# Reading an antibody interface on a DUF1840 domain

## The target and its site

The target was a DUF1840 domain-containing protein from the bacterium Roseateles; DUF marks a domain of unknown function. The binder was an antibody Fv, a heavy variable domain (H:) paired with a light one (L:). Everything below, structures and outcomes alike, was computed; no binding was measured.

Target sequence: MLYCFKSKAAADVIMMADSAEAVLRLMGRDPSPQGILVSAELAGYIQKLEAGVADDEAQFQRAVDEAVAAGQPAPRRQGVTLRQRAWPLRDLMQRSLKEGADVVWGV

Starting design: VH: DVQLKQSGPGLVQPSQSLSITCTVSGFSLTDYFVHWVRQSPGKGLEWLGVILTRGQTIYNAAFISRLTISKDNSKSQVFFKMNSLQANDTGIYYCGRDDGKGGIDYWGQGTSVTVSS VL: DIQMTQTTSSLSASLGDRVTISCRASQDISRYLNWYQQKPDGTVKLLIYYTKNLQSGVPSRFSGSGSGTDYSLTISNLEQEDIATYFCQQSKDLPSTFGGGTKLEIK

Computed backbone of the complex, before any changes:
């Protein structure tokens, strides 16, 4: 499924299913074929998304620190990071919050 | 009412190109993706590619070297072109609307394509 | 690519029967599974999206279930108009892929 997140405040954000699921779960949402992020709740969703990305980065940094302490090669990021996958939808939500617009998909 | 109507030649010589026009009504190409799917005796249903609302395309890797999908939003038309057809490209070619929910909810009538060997 | 398998290629049943058509994915598809009906004249119709959601205008005798790699379509109270070939499709990943189809015939 290609998720198409729509808002009156900005251009559509299109995401592959794996990226959309990951980002929705960070916001406390189960993946679904359709839904809405109501404008009044966008600030809370943005905070949850940002906290989840920060937690992912902190977990990676702990893994680096543990490998270095054990005298082993530090792990490296592989592929697209959670921050990178989340950024387009986060940007859409911030623009939508500013304009008082909802974010919808599957409609 | 949502409709997708297909046109294009049905008989193709080997190594020639196939061109199909999918003319849509009842919805805007600025709001919906359009998929292309073919059905062949040897391979069944195969997804070929999709054109997105802003004109970006995603192709099945098996076809990317010879497939071009494009559209004209103002004419409500999606264009399908596949080069270098061979006998195993014989089949029925469909355009279909992405419903935004992971499915293809409306299909064209199909274009029957025969590649003579 | 995710391979979709419908092991039953042809199935005969009587009017009024309950019929179940199976579909298996080569890996987890997270319920991104659709069912299509192809009539003998070649027309194709979406029946079910996202495993169990009934498309508008589709009779309630059609239902879908499954998770992970194993999915099914059930037709209760089989009717003459249900003579068709039924295809499953995964929409988890691109390229989207289809099962080989199950042709349903009335005895």
């Amino acid at each position: 499924m290609l998720y198409c997140f729509k808002s009156k405040a900005a251009a559509d954000v299109i995401m592959m299913a794996d990226s959309a699921e990951a980002v929705l779960r960070l916001m406390g949402r189960d993946p679904s074929p359709q839904g809405i992020l109501v404008s009044a709740e966008l600030a809370g969703y943005i905070q949850k998304l940002e906290a989840g990305v920060a937690d992912d980065e902190a977990q990676f940094q702990r893994a680096v620190d543990e490998a270095v302490a054990a005298g082993q090669p530090a792990p490296r990021r592989q592929g697209v990071t959670l921050r990178q996958r989340a950024w387009p939808l986060r940007d859409l939500m911030q623009r939508s919050l500013k304009e008082g617009a909802d974010v919808v998909w599957g409609v | 009412d949502v409709q997708l109507k297909q046109s294009g030649p049905g008989l193709v010589q080997p190594s020639q190109s196939l061109s199909i026009t999918c003319t849509v009504s009842g919805f805007s190409l600025t709001d919906y993706f359009v998929h292309w799917v073919r059905q062949s005796p040897g391979k069944g249903l195969e997804w070929l590619g999709v054109i997105l609302t802003r004109g970006q395309t995603i192709y099945n890797a098996a076809f990317i070297s010879r497939l071009t999908i494009s559209k004209d939003n103002s004419k409500s038309q999606v264009f399908f072109k596949m080069n270098s057809l061979q006998a195993n490209d014989t089949g029925i070619y469909y355009c279909g609307r992405d419903d935004g929910k992971g499915g293809i909810d409306y299909w064209g009538q199909g274009t029957s394509v025969t590649v003579s060997s | 690519d995710i391979q979709m398998t419908q092991t039953t290629s042809s199935l005969s049943a009587s009017l009024g029967d309950r019929v179940t058509i199976s579909c298996r994915a080569s890996q987890d598809i997270s319920r991104y599974l659709n069912w299509y009906q192809q009539k003998p004249d070649g027309t194709v119709k979406l029946l079910i999206y996202y495993t169990k959601n009934l498309q508008s205008g589709v009779p309630s005798r059609f239902s879908g279930s499954g998770s992970g790699t194993d999915y099914s379509l059930t037709i209760s109270n089989l009717e003459q108009e249900d003579i068709a070939t039924y295809f499953c499709q995964q929409s988890k990943d691109l390229p989207s892929t289809f099962g080989g189809g199950t042709k349903l015939e009335i005895k």

Residues are numbered sequentially along each chain, not by an antibody scheme. The modelled site was a mostly nonpolar patch. Strand residues L2, Y3, C4, I14 and M16 formed its center, helix residues A17 and E21 lay to one side, and M1, P33 and G106 came from loops.

In the starting model, H:F33 packed against the target's L2, C4 and I14, with H:L52 on I14 and H:I58 on L2. H:K101 lay against P33 and G106. On the light chain, L:Y32 contacted M1, Y3, A17 and E21, and hydrogen-bonded to Y3 and E21. L:Y49 and L:Y50 both packed on P33, L:L94 covered M16, and the backbone of L:S91 hydrogen-bonded to that of M1. This design was the first baseline.

## Round 1: L:S91D

This substitution changed a CDR-L3 serine whose backbone was paired with the backbone of the target's M1. Aspartate is slightly larger and negatively charged.

Predicted affinity was far lower than the baseline's, so the baseline stayed. The model offered no pose reliable enough to read contacts from. Perhaps a charge was poorly tolerated where a small, neutral side chain had been.

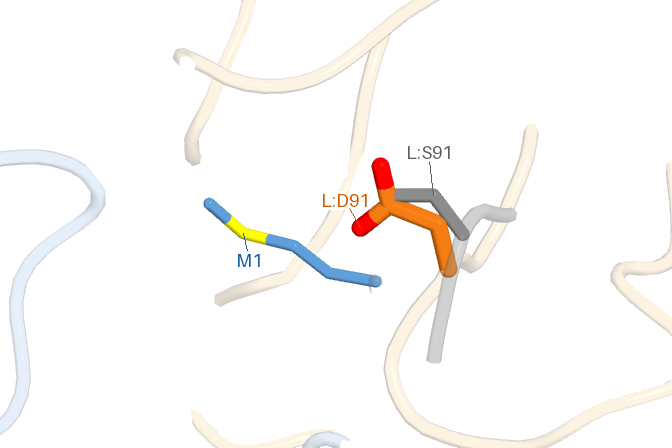
L:S91D beside the target's M1, with the old side chain gray, the new one orange and the target's residue blue. In every panel, a dashed line is a polar contact in that particular model; the text goes by what most predictions agree on, which may be fewer bonds.

## Round 2: L:S30R/L:Y32N

Both substitutions fell in CDR-L1. L:S30 only grazed the target's E21, whereas L:Y32 packed on M1, Y3, A17 and E21 and hydrogen-bonded to Y3 and E21.

The pair was far inferior by the score and was not kept. No trustworthy pose emerged. Asparagine is polar but has no aromatic ring, so lost packing at L:32 is a plausible cause, though the pair cannot show which change mattered.

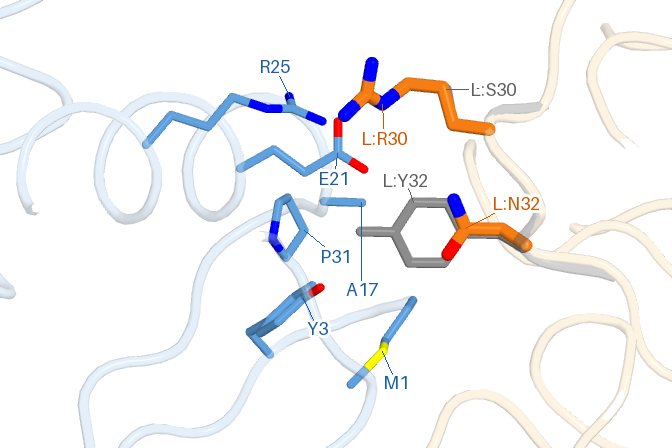
L:S30R/L:Y32N laid onto the earlier design's pose, near the target's M1, Y3, A17, E21, R25 and P31.

## Round 3: H:D99N

H:D99 sat in CDR-H3 without a steady contact to the target. The substitution removed its negative charge while keeping a similar size.

The variant was predicted to bind far worse, and the baseline was retained. N99 made no steady contact either, but the pose shifted and L:Y49 lost its packing on the target's P33. The contacts do not explain why so quiet a position had so large an effect.

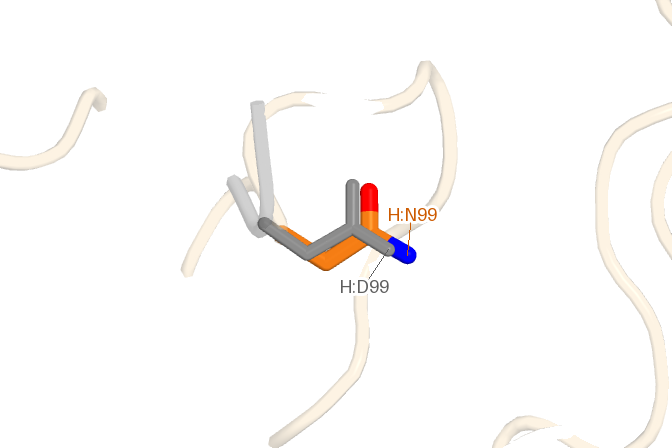
H:D99N in CDR-H3, where no target residue is close enough to be drawn.

## Round 4: H:R54N/L:S96F

In CDR-H2, H:R54 brushed the target's A11; in CDR-L3, L:S96 had no steady contact. One substitution replaced a long, charged side chain with a shorter, neutral one, and the other put an aromatic ring in place of a small polar group.

This pair was superior by the score and became the new baseline. N54 lightly touched the target's I14, and F96 lightly touched M1 and L2. Elsewhere, the backbone of H:D31 hydrogen-bonded to K6, and H:T53 hydrogen-bonded to D12. The added nonpolar surface of F96 may have helped, but the two changes were never separated.

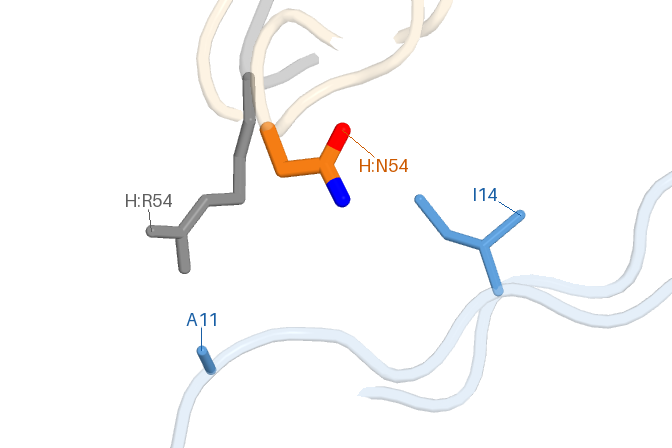
H:R54N near the target's A11 and I14.

## Round 5: H:K101G/L:Y32W

H:K101, in CDR-H3, packed on the target's G106 in the new baseline. L:Y32 still held its contacts with M1, Y3, A17 and E21, including both hydrogen bonds.

Predicted affinity was far lower, and the baseline was unchanged. The pose moved: W32 packed on the target's E57 and R83, and the backbone of G101 hydrogen-bonded to R83. The contacts of H:D31 with K6, H:F33 with C4 and H:T53 with D12 disappeared. Tryptophan is aromatic but larger than tyrosine, so it may not have fitted the original site; the loss of lysine is an equally open explanation.

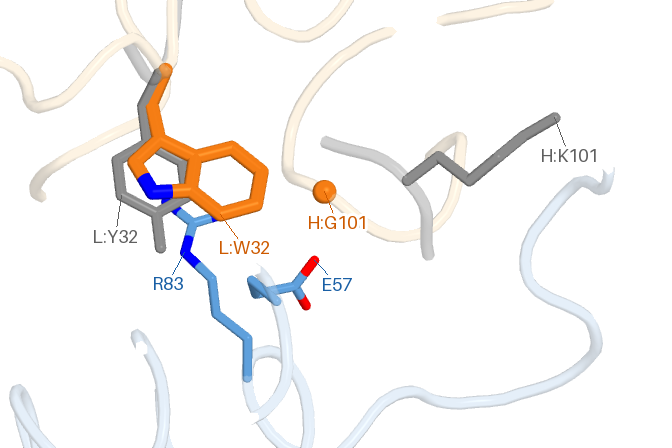
H:K101G/L:Y32W near the target's E57 and R83, with the old binder laid onto the new pose.

## Round 6: H:T53V/L:Y50I

H:T53, in CDR-H2, hydrogen-bonded to the target's D12, and L:Y50, in CDR-L2, packed on P33. Valine and isoleucine are both nonpolar and non-aromatic.

The double variant was far inferior by the score, leaving the baseline in place. Its pose was too uncertain to interpret. Valine's side chain cannot hydrogen-bond and isoleucine has no ring, so either loss might have contributed.

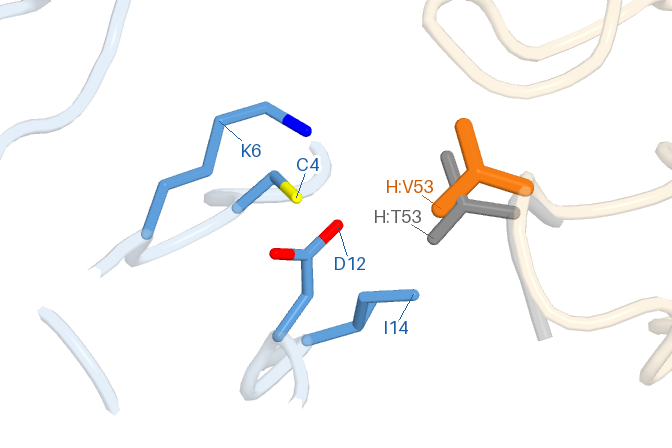
H:T53V near the target's C4, K6, D12 and I14.

## Round 7: H:G100V/L:Y50F

H:G100, in CDR-H3, lightly touched the target's M1, P33 and G106, while L:Y50 packed on P33. Here the glycine gained a nonpolar side chain, and the tyrosine lost only its hydroxyl.

Predicted affinity was essentially unchanged, and the baseline was kept. V100 packed on the target's C4 and G106, and F50 on S32 and P33, but the hydrogen bonds of H:D31 to K6 and H:T53 to D12 were lost. The new nonpolar contacts may have offset those losses.

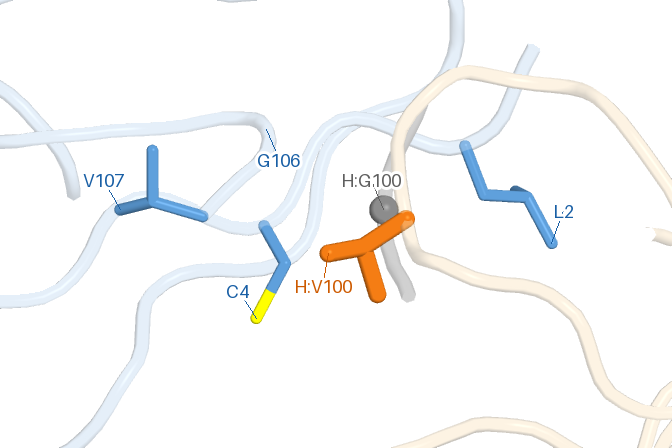
H:G100V near the target's L2, C4, G106 and V107.

## Round 8: H:D99N/L:Y32R

H:D99 now lightly touched the target's G106. L:Y32 kept its broad contact with M1, Y3, A17 and E21. The substitutions neutralized the first and made the second a long, positively charged side chain.

The result was predicted to bind far worse and was set aside. No dependable pose was available. Arginine could in principle attract the acidic E21, but it lacks tyrosine's ring; that loss may have counted for more, with H:D99N a possible contributor.

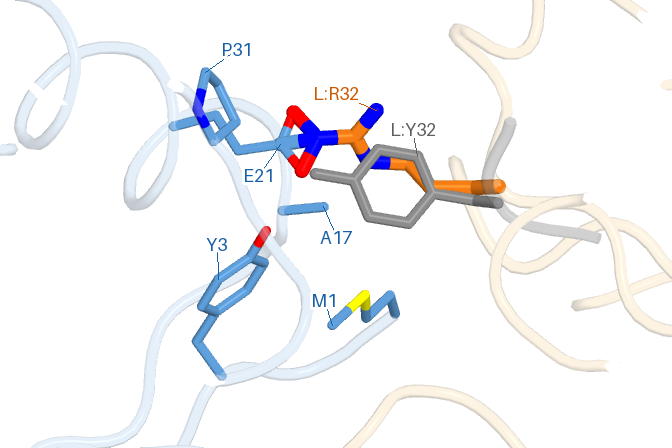
L:Y32R near the target's M1, Y3, A17, E21 and P31.

## Round 9: H:I58H/H:K101Y

H:I58, in CDR-H2, packed on the target's L2, and H:K101 packed on G106. Histidine brought polarity to the first position, while tyrosine replaced a flexible, charged chain with a ring at the second.

By the score, this combination was far inferior, and the baseline remained. The model was too unsure of the pose to show new contacts. Histidine is a poorer match than isoleucine for nonpolar L2, but the effects of the two changes cannot be divided.

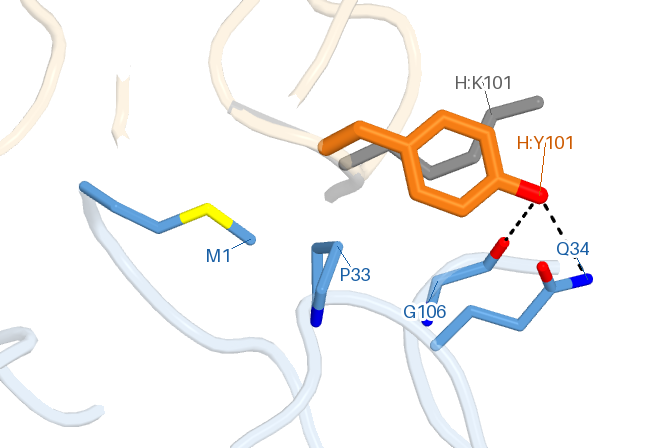
H:K101Y near the target's M1, P33, Q34 and G106.

## Round 10: H:F33V/H:G100K

H:F33, in CDR-H1, packed on the target's L2, C4 and I14; H:G100 made only light contacts. This round shrank the aromatic residue and gave the glycine a long, positively charged side chain.

Predicted affinity was lower, so the baseline held. V33 only grazed L2 and I14. K100 packed on G106 and its side chain hydrogen-bonded to the backbone of V107, but it also lay near the like-charged K6. H:D31 exchanged its backbone hydrogen bond for a salt bridge with K6 while sitting close to acidic D12, H:V50 packed on L2, and H:T53 lost its bond to D12. The smaller side chain at H:33 probably covered less of the nonpolar patch.

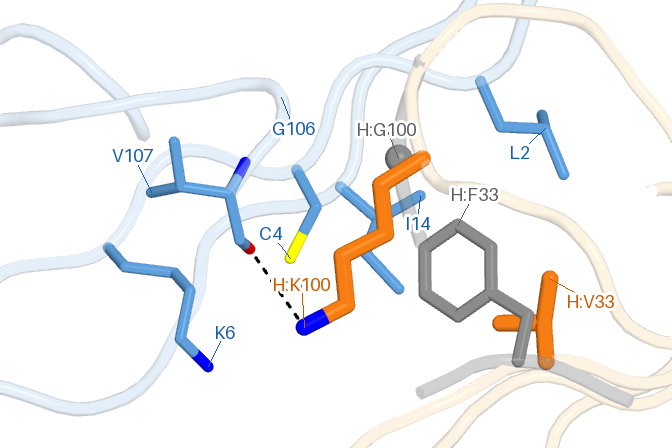
H:F33V/H:G100K near the target's L2, C4, K6, I14, G106 and V107.

## Round 11: L:Y49H

L:Y49 is a framework residue that packed on the target's P33. Histidine kept a ring, but a smaller and more polar one.

The single substitution was inferior by the score and was not carried forward. H49 had no steady contact with the target, although the backbone of L:K92 gained a hydrogen bond with that of M1. The likely reason is lost packing on P33, which the new bond did not make up for.

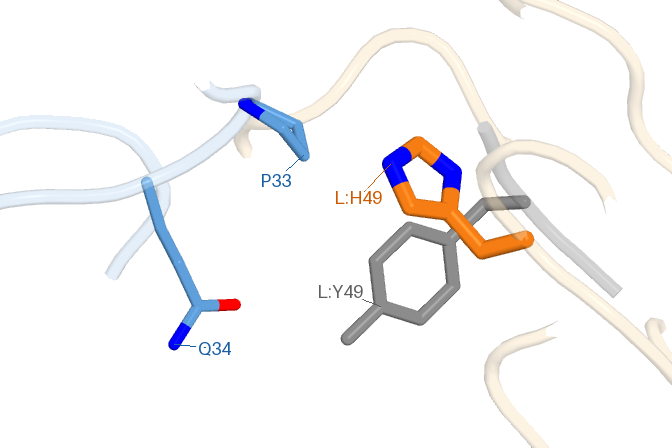
L:Y49H near the target's P33 and Q34.

## Round 12: H:F33Y

H:F33 was changed again, this time alone. It packed on the target's L2, C4 and I14, and tyrosine kept the ring while adding a hydroxyl.

The variant was predicted to bind worse, and the baseline stood. Y33 still packed on L2 and I14, and its side chain hydrogen-bonded to the backbone of L2. Contact with C4 was lost, as was the backbone hydrogen bond from H:D31 to K6. The added polarity may have suited this nonpolar spot poorly.

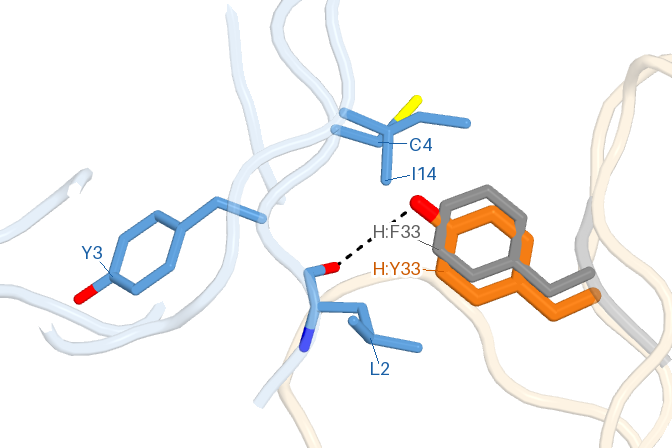
H:F33Y near the target's L2, Y3, C4 and I14.

## Round 13: L:Y32A

This round tested L:Y32 alone. Alanine removed the ring and hydroxyl that met the target's M1, Y3, A17 and E21.

Predicted affinity was far lower, and the baseline was retained. No confident contacts could be read. Alanine can supply neither the aromatic packing nor the side-chain hydrogen bonds, a likely reason for the drop.

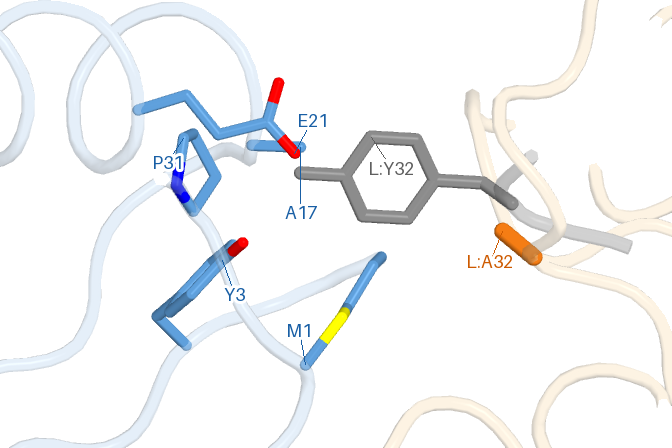
L:Y32A near the target's M1, Y3, A17, E21 and P31.

## Round 14: L:Y50F/L:L94F

L:Y50 packed on the target's P33 and L:L94, in CDR-L3, on M16. Both became phenylalanine.

The pair was inferior by the score and was dropped. The binder adopted a different pose, with F50 on the target's Q61 and F94 on W87. Since L:Y50F had been tolerated alongside H:G100V, the bulkier ring at L:94 is the stronger suspect, but it was not tested alone.

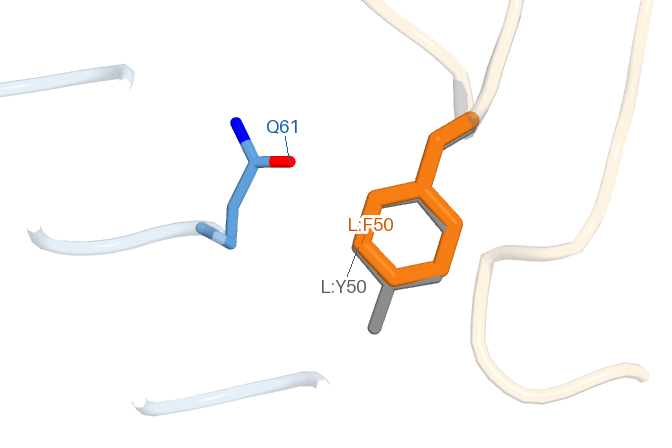
L:Y50F near the target's Q61, with the old binder laid onto the new pose.

## Round 15: H:T53E/H:G100P

H:T53 hydrogen-bonded to the target's D12, and H:G100 made light contacts with M1, P33 and G106. The substitutions introduced a negative charge and a nonpolar ring, respectively.

By the score, the variant was on a par with the baseline, which stayed in place. E53 lay near like-charged D12, while P100 packed on G106 and V107. L:S91 packed on M1, L:D93 sat near like-charged D18, and the H:D31 bond to K6 was lost. Nonpolar contact from P100 may have balanced the unfavorable charges.

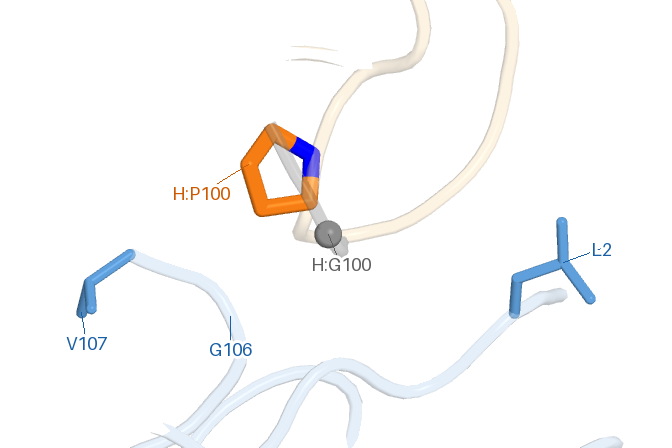
H:G100P near the target's L2, G106 and V107.

## Round 16: H:G100L

H:G100 still made only light contacts with the target's M1, P33 and G106. Leucine, the only change here, added a larger nonpolar side chain.

The variant was predicted to bind better and became the baseline. L100 packed on the target's C4 and on K6. Greater nonpolar contact is the likely reason.

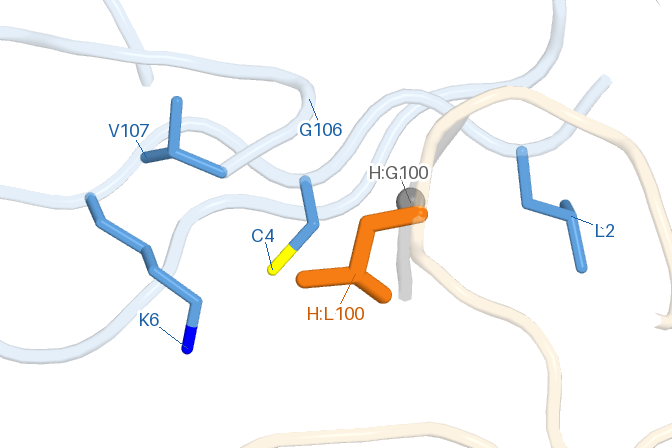
H:G100L near the target's L2, C4, K6, G106 and V107.

## Round 17: H:V50T/L:S91R

H:V50, in CDR-H2, grazed the target's L2. L:S91 bonded to the backbone of M1 through both its own backbone and its side chain. Threonine brought polarity, and arginine brought length and positive charge.

Predicted affinity was lower, and the baseline was kept. T50 still grazed L2. R91 retained the backbone pairing but lost the side-chain bond, and H:L100 lost its packing on C4. L:K92 gained a salt bridge with E21, evidently not enough to compensate. Which substitution did the harm is unclear.

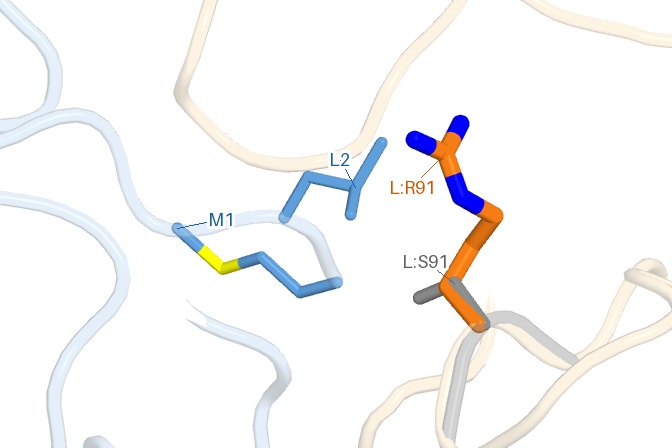
L:S91R near the target's M1 and L2.

## Round 18: H:I58L/H:G102S

H:I58 packed on the target's L2, and H:G102, in CDR-H3, grazed M1. Leucine preserved size and nonpolar character, while serine added a small polar group.

The pair was inferior by the score, so the baseline did not change. L58 still packed on L2, but S102 had no steady contact. H:D31 lost its bond to K6 and H:F33 its contact with C4. The direct contacts do not say which change caused this.

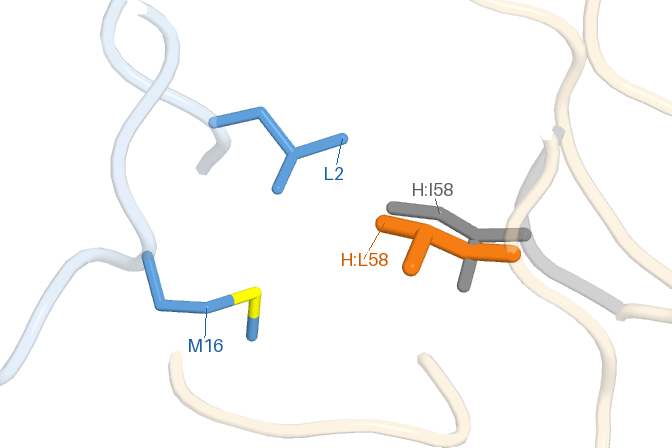
H:I58L near the target's L2 and M16.

## The design that emerged

The best design carried H:R54N, L:S96F and H:G100L, and its predicted affinity was far higher than the starting design's.

Final design: VH: DVQLKQSGPGLVQPSQSLSITCTVSGFSLTDYFVHWVRQSPGKGLEWLGVILTNGQTIYNAAFISRLTISKDNSKSQVFFKMNSLQANDTGIYYCGRDDLKGGIDYWGQGTSVTVSS VL: DIQMTQTTSSLSASLGDRVTISCRASQDISRYLNWYQQKPDGTVKLLIYYTKNLQSGVPSRFSGSGSGTDYSLTISNLEQEDIATYFCQQSKDLPFTFGGGTKLEIK

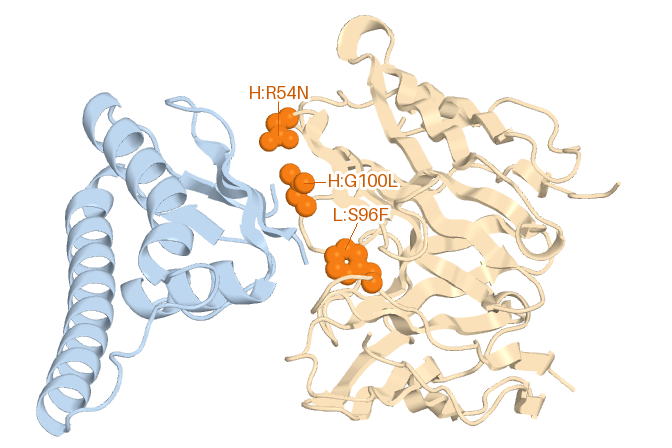
The whole final complex, with the target pale blue, the binder pale orange and the side chains that differ from the start shown as orange spheres.

## What this target wants from a binder

The predictions favored a nonpolar core with a few well-placed polar contacts. L:Y32 was the clearest anchor: alanine alone was far worse, and asparagine, tryptophan and arginine all failed in pairs. Tyrosine's combination of ring and hydroxyl appeared to suit the target's M1, Y3, A17 and E21.

Against L2, C4 and I14, H:33 favored phenylalanine; even tyrosine was worse. H:100 favored a nonpolar side chain, with leucine the best seen, while valine and proline held level in pairs. Lysine there fared worse, but alongside H:F33V. L:Y49 was worth keeping for its packing on P33, and L:Y50 seemed to tolerate phenylalanine. An aromatic L:96 near L2 looked promising, though it arrived together with H:R54N.

Small, neutral serine was the safest choice at L:91: aspartate alone was far worse, and arginine was worse in a pair. H:D99 also deserved caution, because losing its charge was costly for reasons the contacts did not reveal. Replacements at H:I58, H:K101 and L:L94 all accompanied losses, but only in pairs, so keeping those residues is a cautious preference rather than a settled rule.